# Changes to a minibinder against a Providencia DUF2750 protein

A tyrosine on a target helix marked this site on the DUF2750 domain-containing protein from Providencia. A 70-residue minibinder laid its strands across that helix and a neighbouring one. All structures and outcomes here were computed with a structural model and remain unverified by measurement.

Target sequence: MNNNLFSPNDKEIKNVHALRPYQQYNYFVGKIADWEQVWSLGDGKNLVTAWNDEKCLFLPLWPAKAFVELCLTGEWANFTPMLFTLKHLMTEILPDMHEANIKVALMMQSDGKKH

Starting binder: MRRRSNYRIVRERTEYDDDDGEYTVYNFLTADDGDRTEYYVLYATFDDDDEMLDFGYEGPVDEDEFEAAL

Folding the sequences together gives this model.
């Protein structure tokens, strides 16, 4: 049993950030399938949904803690990375986001880029 | 020890809409927990500037429905 977290190094993170959005999507899906680990923002206990420029709530998702940490600036500086399983994503989170009309953003970078 | 679900991507497929340059990337997943297999699809739609317009899921679907979609 692998108890390790998926932990890409700085070179891999840089390479992933240079990919086109569809390649980033495939990277995300591939890593969460392999590792069964999904990361988002937390406030110490609960997942945090964020606002875009206007009124739309979104849930940001990443495949590794290091991607989240790079986004913990500005208004997000006091959030913490939060880990959950791929099973939880598929059976609870995605259905809940769909029901609530909350968009999902994949592989966001600190400049507010959404996917 | 606790049983775990094994998720696997079994196929990727891209569909292109010639009318507006949008395209959708589908990922077909199986989730096997040792007792049964569940079938899921993840997908994302992109515009002609490669910005993601939508991300979604389907599932669980039954095996016949999953095989027909592959």
């Amino acid at each position: 049993m692998n108890n390790n977290l998926f932990s890409p190094n700085d070179k891999e993170i840089k390479n992933v950030h240079a990919l086109r959005p569809y390649q980033q999507y495939n990277y995300f899906v591939g890593k969460i399938a392999d590792w069964e680990q999904v990361w988002s923002l937390g406030d110490g206990k609960n997942l945090v949904t964020a606002w875009n420029d206007e009124k739309c709530l979104f849930l940001p998702l990443w495949p590794a803690k290091a991607f989240v940490e790079l986004c913990l600036t500005g208004e997000w500086a006091n959030f913490t990375p939060m880990l959950f399983t791929l099973k939880h994503l598929m059976t609870e989170i995605l259905p809940d986001m769909h029901e609530a009309n909350i968009k999902v953003a994949l592989m966001m970078q600190s400049d507010g880029k959404k996917h | 020890m606790r049983r775990r679900s094994n998720y696997r991507i079994v196929r990727e497929r891209t569909e292109y809409d010639d009318d507006d340059g949008e395209y959708t990337v589908y990922n077909f997943l199986t989730a096997d927990d040792g007792d049964r297999t569940e079938y899921y699809v993840l997908y994302a739609t992109f515009d002609d500037d490669d910005e993601m317009l939508d991300f979604g899921y389907e599932g669980p679907v039954d095996e016949d429905e999953f095989e027909a979609a592959l």

Each design was compared with its parent, the best design up to that point. Residues belong to the binder unless identified as the target's.

## p.Asn27His

Asn27, on the second strand, hydrogen-bonded to target Tyr25 and touched target Val29. Histidine was predicted to improve binding, and this design became the parent. It kept the hydrogen bond and rested against target Tyr25, Asn26 and Val29, probably because its flat ring combined polar atoms with a broader surface.

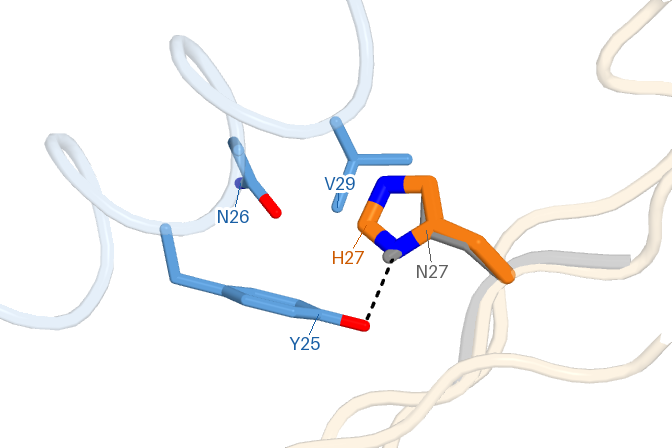
p.Asn27His beside target Tyr25, Asn26 and Val29, with the old side chain gray, the new one orange and target residues blue. In every panel, a dashed line is a polar contact in that particular model; the text follows the consensus of the predictions, so the two can differ.

## p.Tyr40Met + p.Phe46Trp

On the third strand, Tyr40 contacted target Met90, while Phe46 lay against target Pro21, Tyr22 and Tyr25. The pair was predicted to impair binding. Met40 still reached target Met90, but Trp46 retained only target Tyr25. The larger ring may have fitted poorly, though neither change was tested alone.

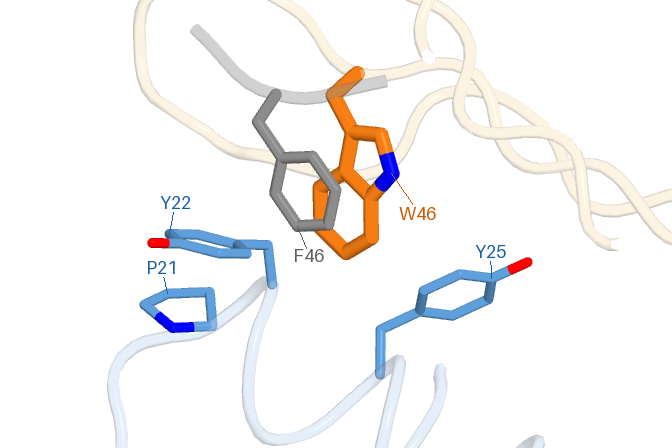
p.Phe46Trp with target Pro21, Tyr22 and Tyr25.

## p.Arg2Tyr

Arg2, in the N-terminal loop, formed a salt bridge with target Asp34 and touched target Trp35. Predicted binding stayed about level. Tyrosine made no lasting contact, suggesting that those peripheral interactions contributed little.

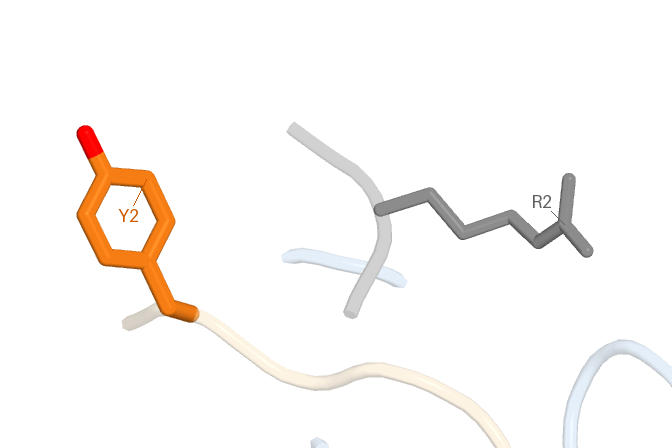
p.Arg2Tyr, with the old binder overlaid on the new pose and no target residue near enough to draw.

## p.His27Arg

His27 hydrogen-bonded to target Tyr25 and leaned on it and on target Asn26 and Val29. Arginine was predicted to impair binding severely. Its hydrogen bond went to target Asn26 instead, and the backbone of Tyr43 lost its bond to target Tyr25. The long side chain apparently disturbed the bonding around that tyrosine.

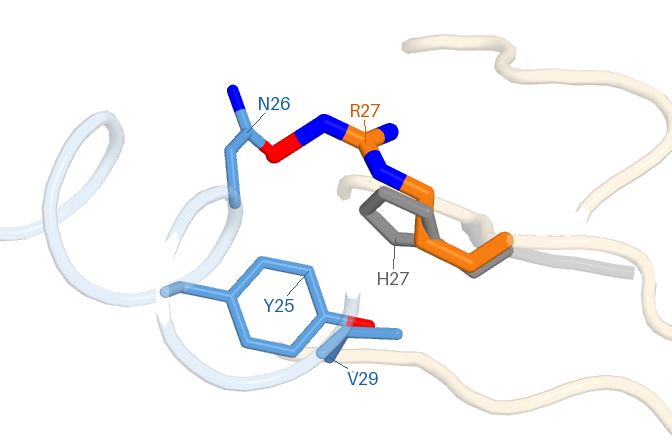
p.His27Arg with target Tyr25, Asn26 and Val29.

## p.His27Leu + p.Met52Asp

These changes replaced His27, a hydrogen-bond partner of target Tyr25, and Met52, a loop residue against target Leu106. A large impairment of binding was predicted. Leu27 touched target Tyr25 and Val29 but could not hydrogen-bond, and Asp52 only grazed target Pro21 and Lys114. Either loss could have been responsible.

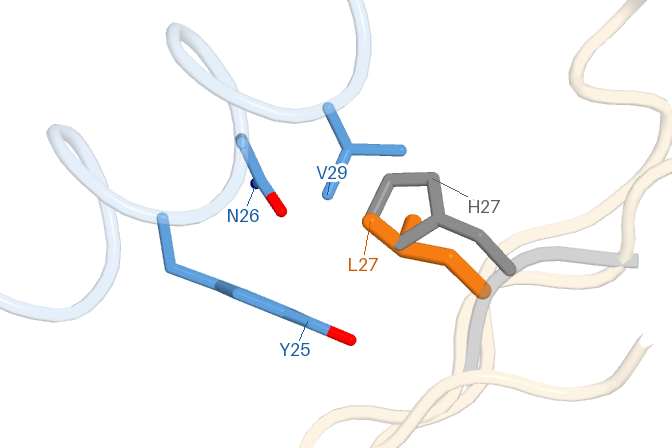
p.His27Leu with target Tyr25, Asn26 and Val29.

## p.Tyr7Asn + p.His27Asn

Tyr7, on the first strand, touched target Ala33, Glu36 and Leu86; His27, beside target Tyr25, reverted to asparagine. Together they were predicted to impair binding greatly. Asn7 hydrogen-bonded to target Ala33 and Glu36 but left target Leu86, while Asn27 kept its hydrogen bond but lost target Asn26. New polar bonds seemingly could not replace two rings.

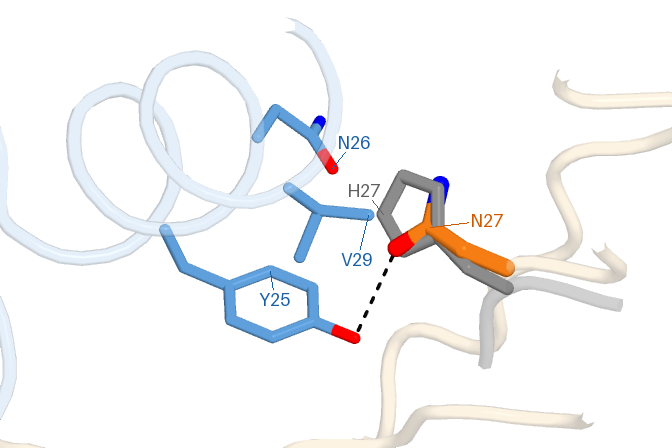
p.His27Asn with target Tyr25, Asn26 and Val29.

## p.Tyr26Phe

Tyr26, on the second strand, only brushed target Tyr25. Removing its hydroxyl left predicted binding essentially unchanged. Phe26 had no persistent contact, consistent with a position outside the interface.

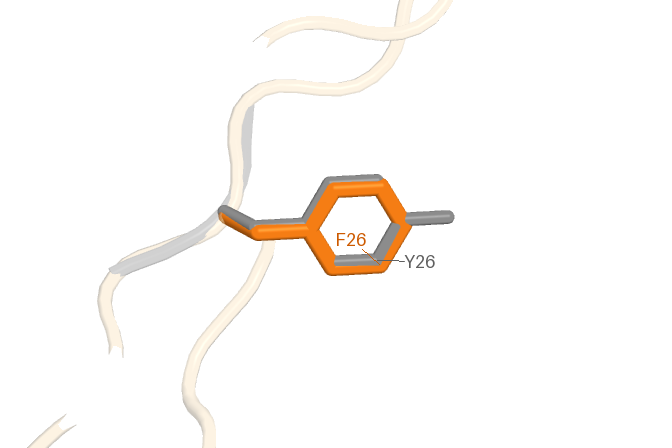
p.Tyr26Phe, with no target residue near enough to draw.

## p.Ala44Ile

Ala44, on the third strand, sat against target Tyr25. Isoleucine was predicted to impair binding sharply. It still touched that ring, but Val25 lost its backbone hydrogen bond to it and Tyr23 left target Tyr22. The branched side chain probably held the sheet away from the helix.

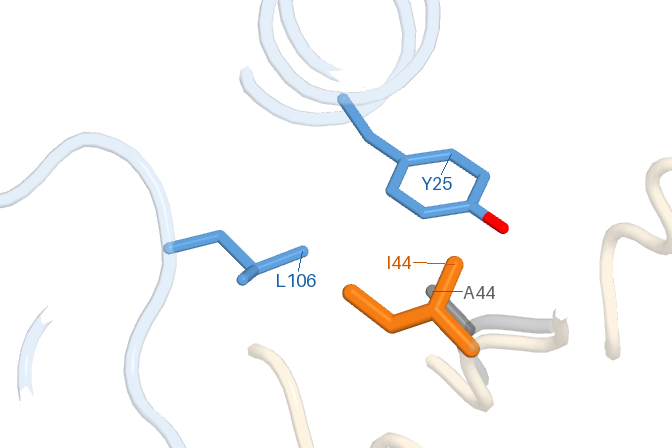
p.Ala44Ile with target Tyr25 and Leu106.

## p.Arg3Trp + p.Ala44Ser

Arg3, in the N-terminal loop, skimmed target Met1, Asn2 and Asp34, and Ala44 met target Tyr25. This combination was predicted to impair binding. Trp3 found no stable partner, Ser44 stayed against the tyrosine, and Ser5 lost some contact with the target. A hydroxyl may have suited the snug position 44 poorly, but the tryptophan could also have contributed.

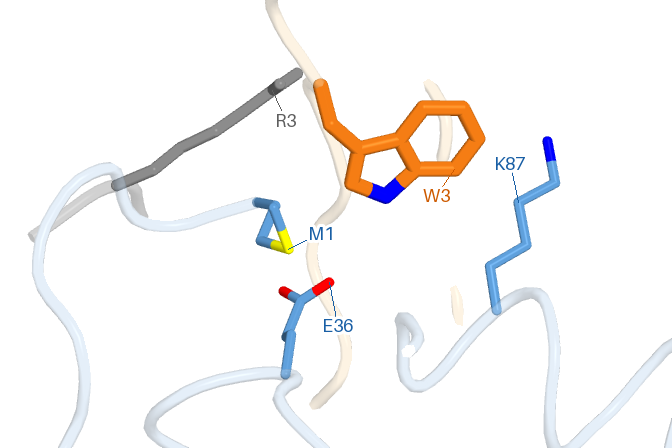
p.Arg3Trp near target Met1, Glu36 and Lys87, with the old binder overlaid on the new pose.

## p.Glu12Gln

Glu12, on the first strand, had no consistent target contact in the parent. Glutamine was predicted to improve binding and was carried forward. It touched target Asn26 only lightly, so contacts did not explain the gain; removing a charge from an acidic binder may have helped.

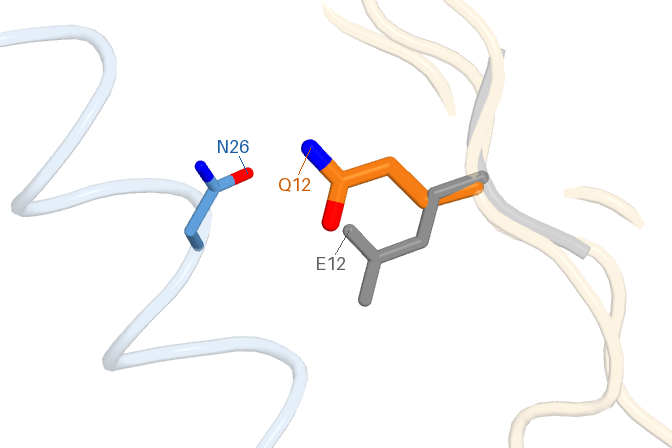
p.Glu12Gln beside target Asn26.

## p.Arg2Leu + p.Met52Arg

Arg2 engaged target Asp34 and Trp35, and Met52 touched target Leu106. The model predicted little difference in binding. Leu2 lost those contacts, while Arg52 kept target Leu106 and hydrogen-bonded to the backbone of target Val104 and His115. Arginine's long aliphatic stem plausibly stood in for methionine.

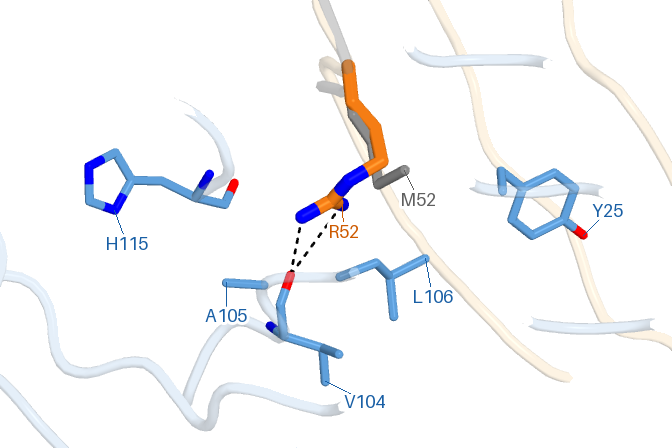
p.Met52Arg with target Tyr25, Val104, Ala105, Leu106 and His115.

## p.Ser5Glu

Ser5, in the N-terminal loop, hydrogen-bonded to target Glu36 and the backbone of target Ala33. Glutamate had no clear effect on predicted binding. It lay against target Lys87 instead, and Tyr7 shifted toward target Lys87 and Met90, apparently trading one arrangement for a comparable one.

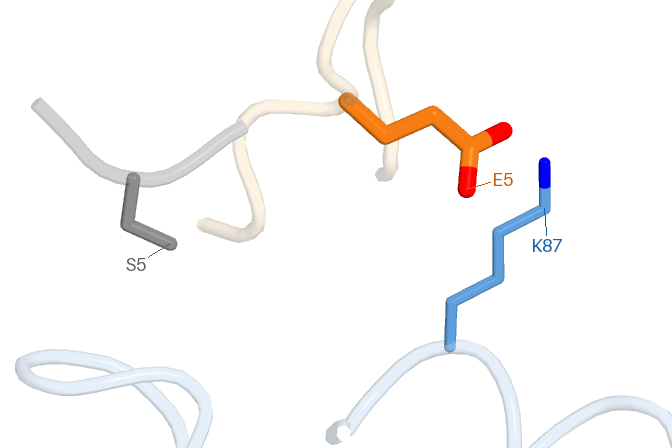
p.Ser5Glu beside target Lys87, with the old binder overlaid on the new pose.

## p.Tyr23Phe + p.Tyr40Leu

Tyr23, on the second strand, grazed target Tyr22, and Tyr40 rested on target Met90. Binding was predicted to remain much the same. Phe23 settled against target Tyr22 and Leu40 kept target Met90, so nonpolar surface seemed sufficient at both positions.

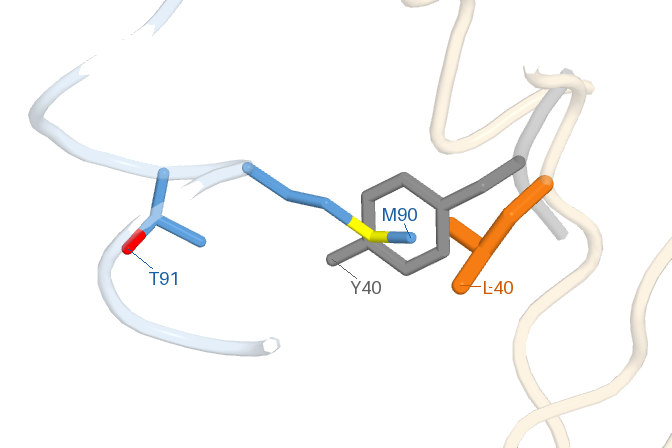
p.Tyr40Leu with target Met90 and Thr91.

## p.Tyr43Ala + p.Tyr57Phe

Tyr43 bonded to target Tyr25 through its backbone, and Tyr57, on the fourth strand, covered target Leu94 and Pro95. The pair was neutral for predicted binding. These contacts all survived, presumably because they required neither the side chain at 43 nor the hydroxyl at 57.

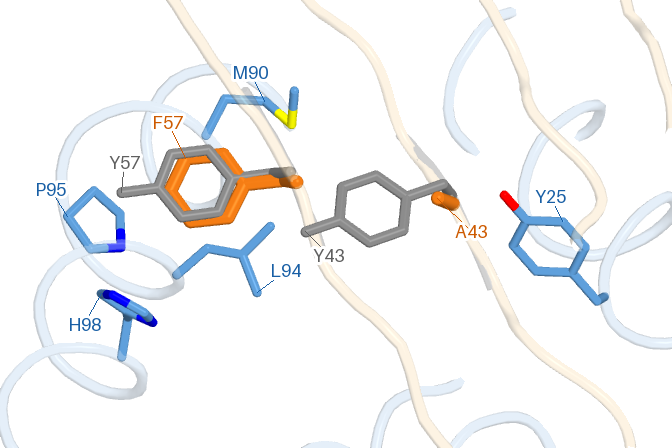
p.Tyr43Ala + p.Tyr57Phe with target Tyr25, Met90, Leu94, Pro95 and His98.

## p.Tyr23His

Tyr23 made only glancing contact with target Tyr22. Histidine neither improved nor impaired predicted binding appreciably. Its contact was equally faint, suggesting a tolerant edge position.

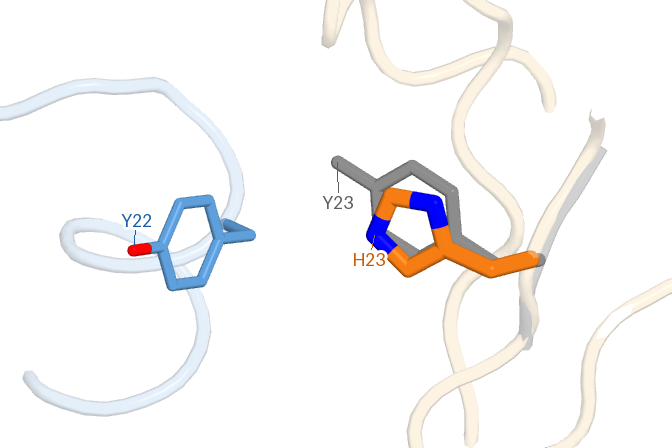
p.Tyr23His beside target Tyr22.

## p.Met1Asn + p.Tyr7Trp

Met1 had no regular target partner, while Tyr7 touched target Ala33, Glu36 and Leu86. The changes were predicted to improve binding, giving a new parent. Asn1 stayed free, whereas Trp7 kept those contacts and added target Lys87 and Met90. Glu38 also gained a salt bridge to target Lys87. The broader ring spanning both helices was the likelier cause, although it was not tested alone.

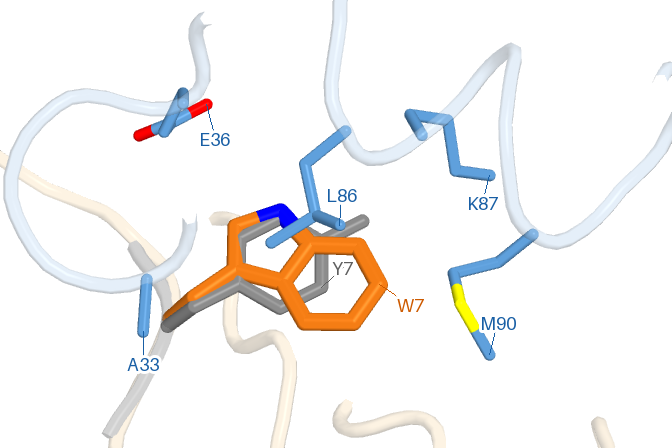
p.Tyr7Trp with target Ala33, Glu36, Leu86, Lys87 and Met90.

## p.Phe55Tyr

Phe55, on the fourth strand, nestled among target Tyr25, Leu94, Val104 and Leu106. Adding a hydroxyl was predicted to impair binding. Tyr55 retained only target Leu94 and Val104, and Val25, His27 and Leu42 lost their hydrogen bonds to target Tyr25. A polar tip in this hydrophobic pocket likely disturbed the fit around that tyrosine.

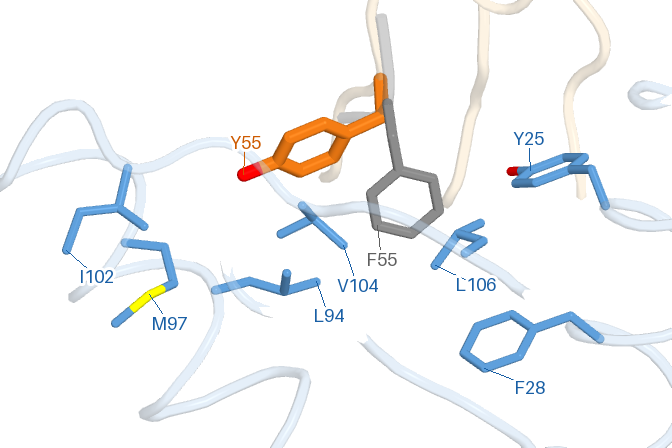
p.Phe55Tyr with target Tyr25, Phe28, Leu94, Val104 and Leu106.

## p.Leu42Trp + p.Tyr57Trp

Leu42, on the third strand, touched target Val29 and Met90 and bonded through its backbone to target Tyr25. Tyr57 covered target Met90, Leu94 and Pro95. The two tryptophans were predicted to impair binding heavily. Trp57 kept the same partners, while Trp42 reached further, to target Phe28, Ile32 and Leu89. Positions 25, 27 and 42 lost their hydrogen bonds to target Tyr25, suggesting crowding, perhaps mainly from Trp42.

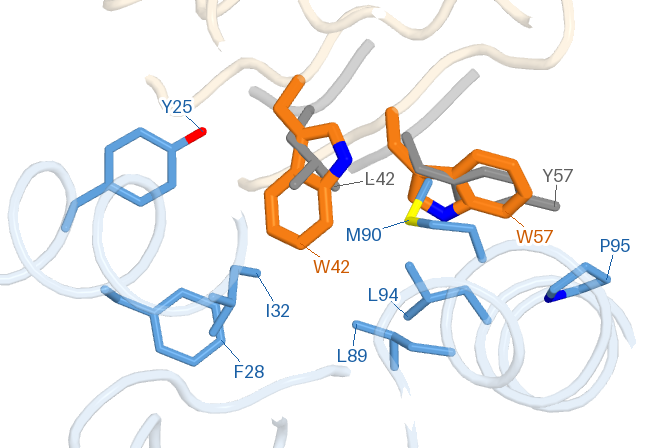
p.Leu42Trp + p.Tyr57Trp with target Tyr25, Phe28, Ile32, Leu89, Met90, Leu94 and Pro95.

## p.Phe46Lys

Phe46 lay against target Pro21, Tyr22 and Tyr25. With lysine, the predicted impairment of binding was large. Only target Tyr22 remained in contact, and distant Ser5 lost its hydrogen bonds. A flexible, charged chain was probably a poor match for this cluster of rings.

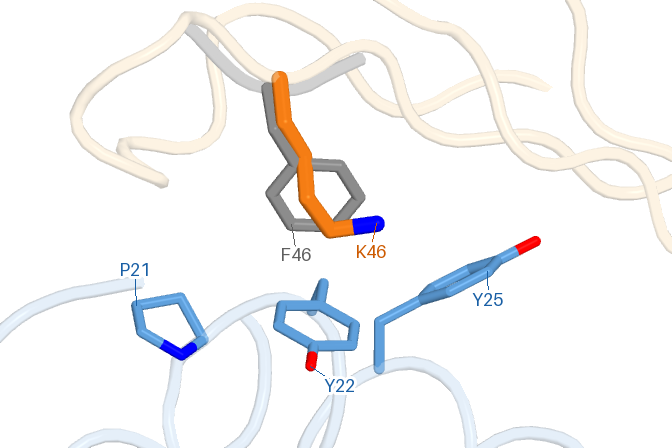
p.Phe46Lys with target Pro21, Tyr22 and Tyr25.

## p.Met1Asn + p.Tyr7Trp + p.Glu12Gln + p.Asn27His

The best design overall carried these four changes. It was predicted to bind far better than the starting binder, with a confidently modelled interface.

Final binder: NRRRSNWRIVRQRTEYDDDDGEYTVYHFLTADDGDRTEYYVLYATFDDDDEMLDFGYEGPVDEDEFEAAL

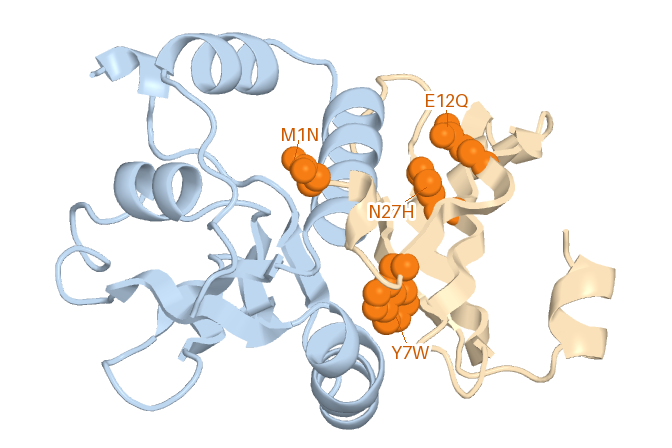
The final complex, with the target pale blue, the binder pale orange and side chains differing from the start as orange spheres.

## What the predictions favored

The predictions favored a close fit around target Tyr25, with hydrogen bonds from His27 and the backbone at 25, 42 and 43. The preferred side chains were a compact polar ring at 27, alanine at 44, and phenylalanine at both 46 and 55, facing the target's Pro21–Tyr22 patch and hydrophobic pocket respectively. Leucine at 42 and tyrosine or phenylalanine at 57 covered the target's Met90–Pro95 stretch. The best design also had tryptophan at 7, bridging the helices, and neutral glutamine at 12.

Positions 2, 5, 23, 26 and 40, and the side chain at 43, tolerated some substitution, and 52 accepted another long side chain. The clearest things to avoid were arginine at 27, bulk at 44, lysine at 46 and a hydroxyl at 55, with tryptophan at 42 or 46 also suspect. Extra contacts brought no predicted benefit when they came at the cost of the hydrogen bonds to target Tyr25.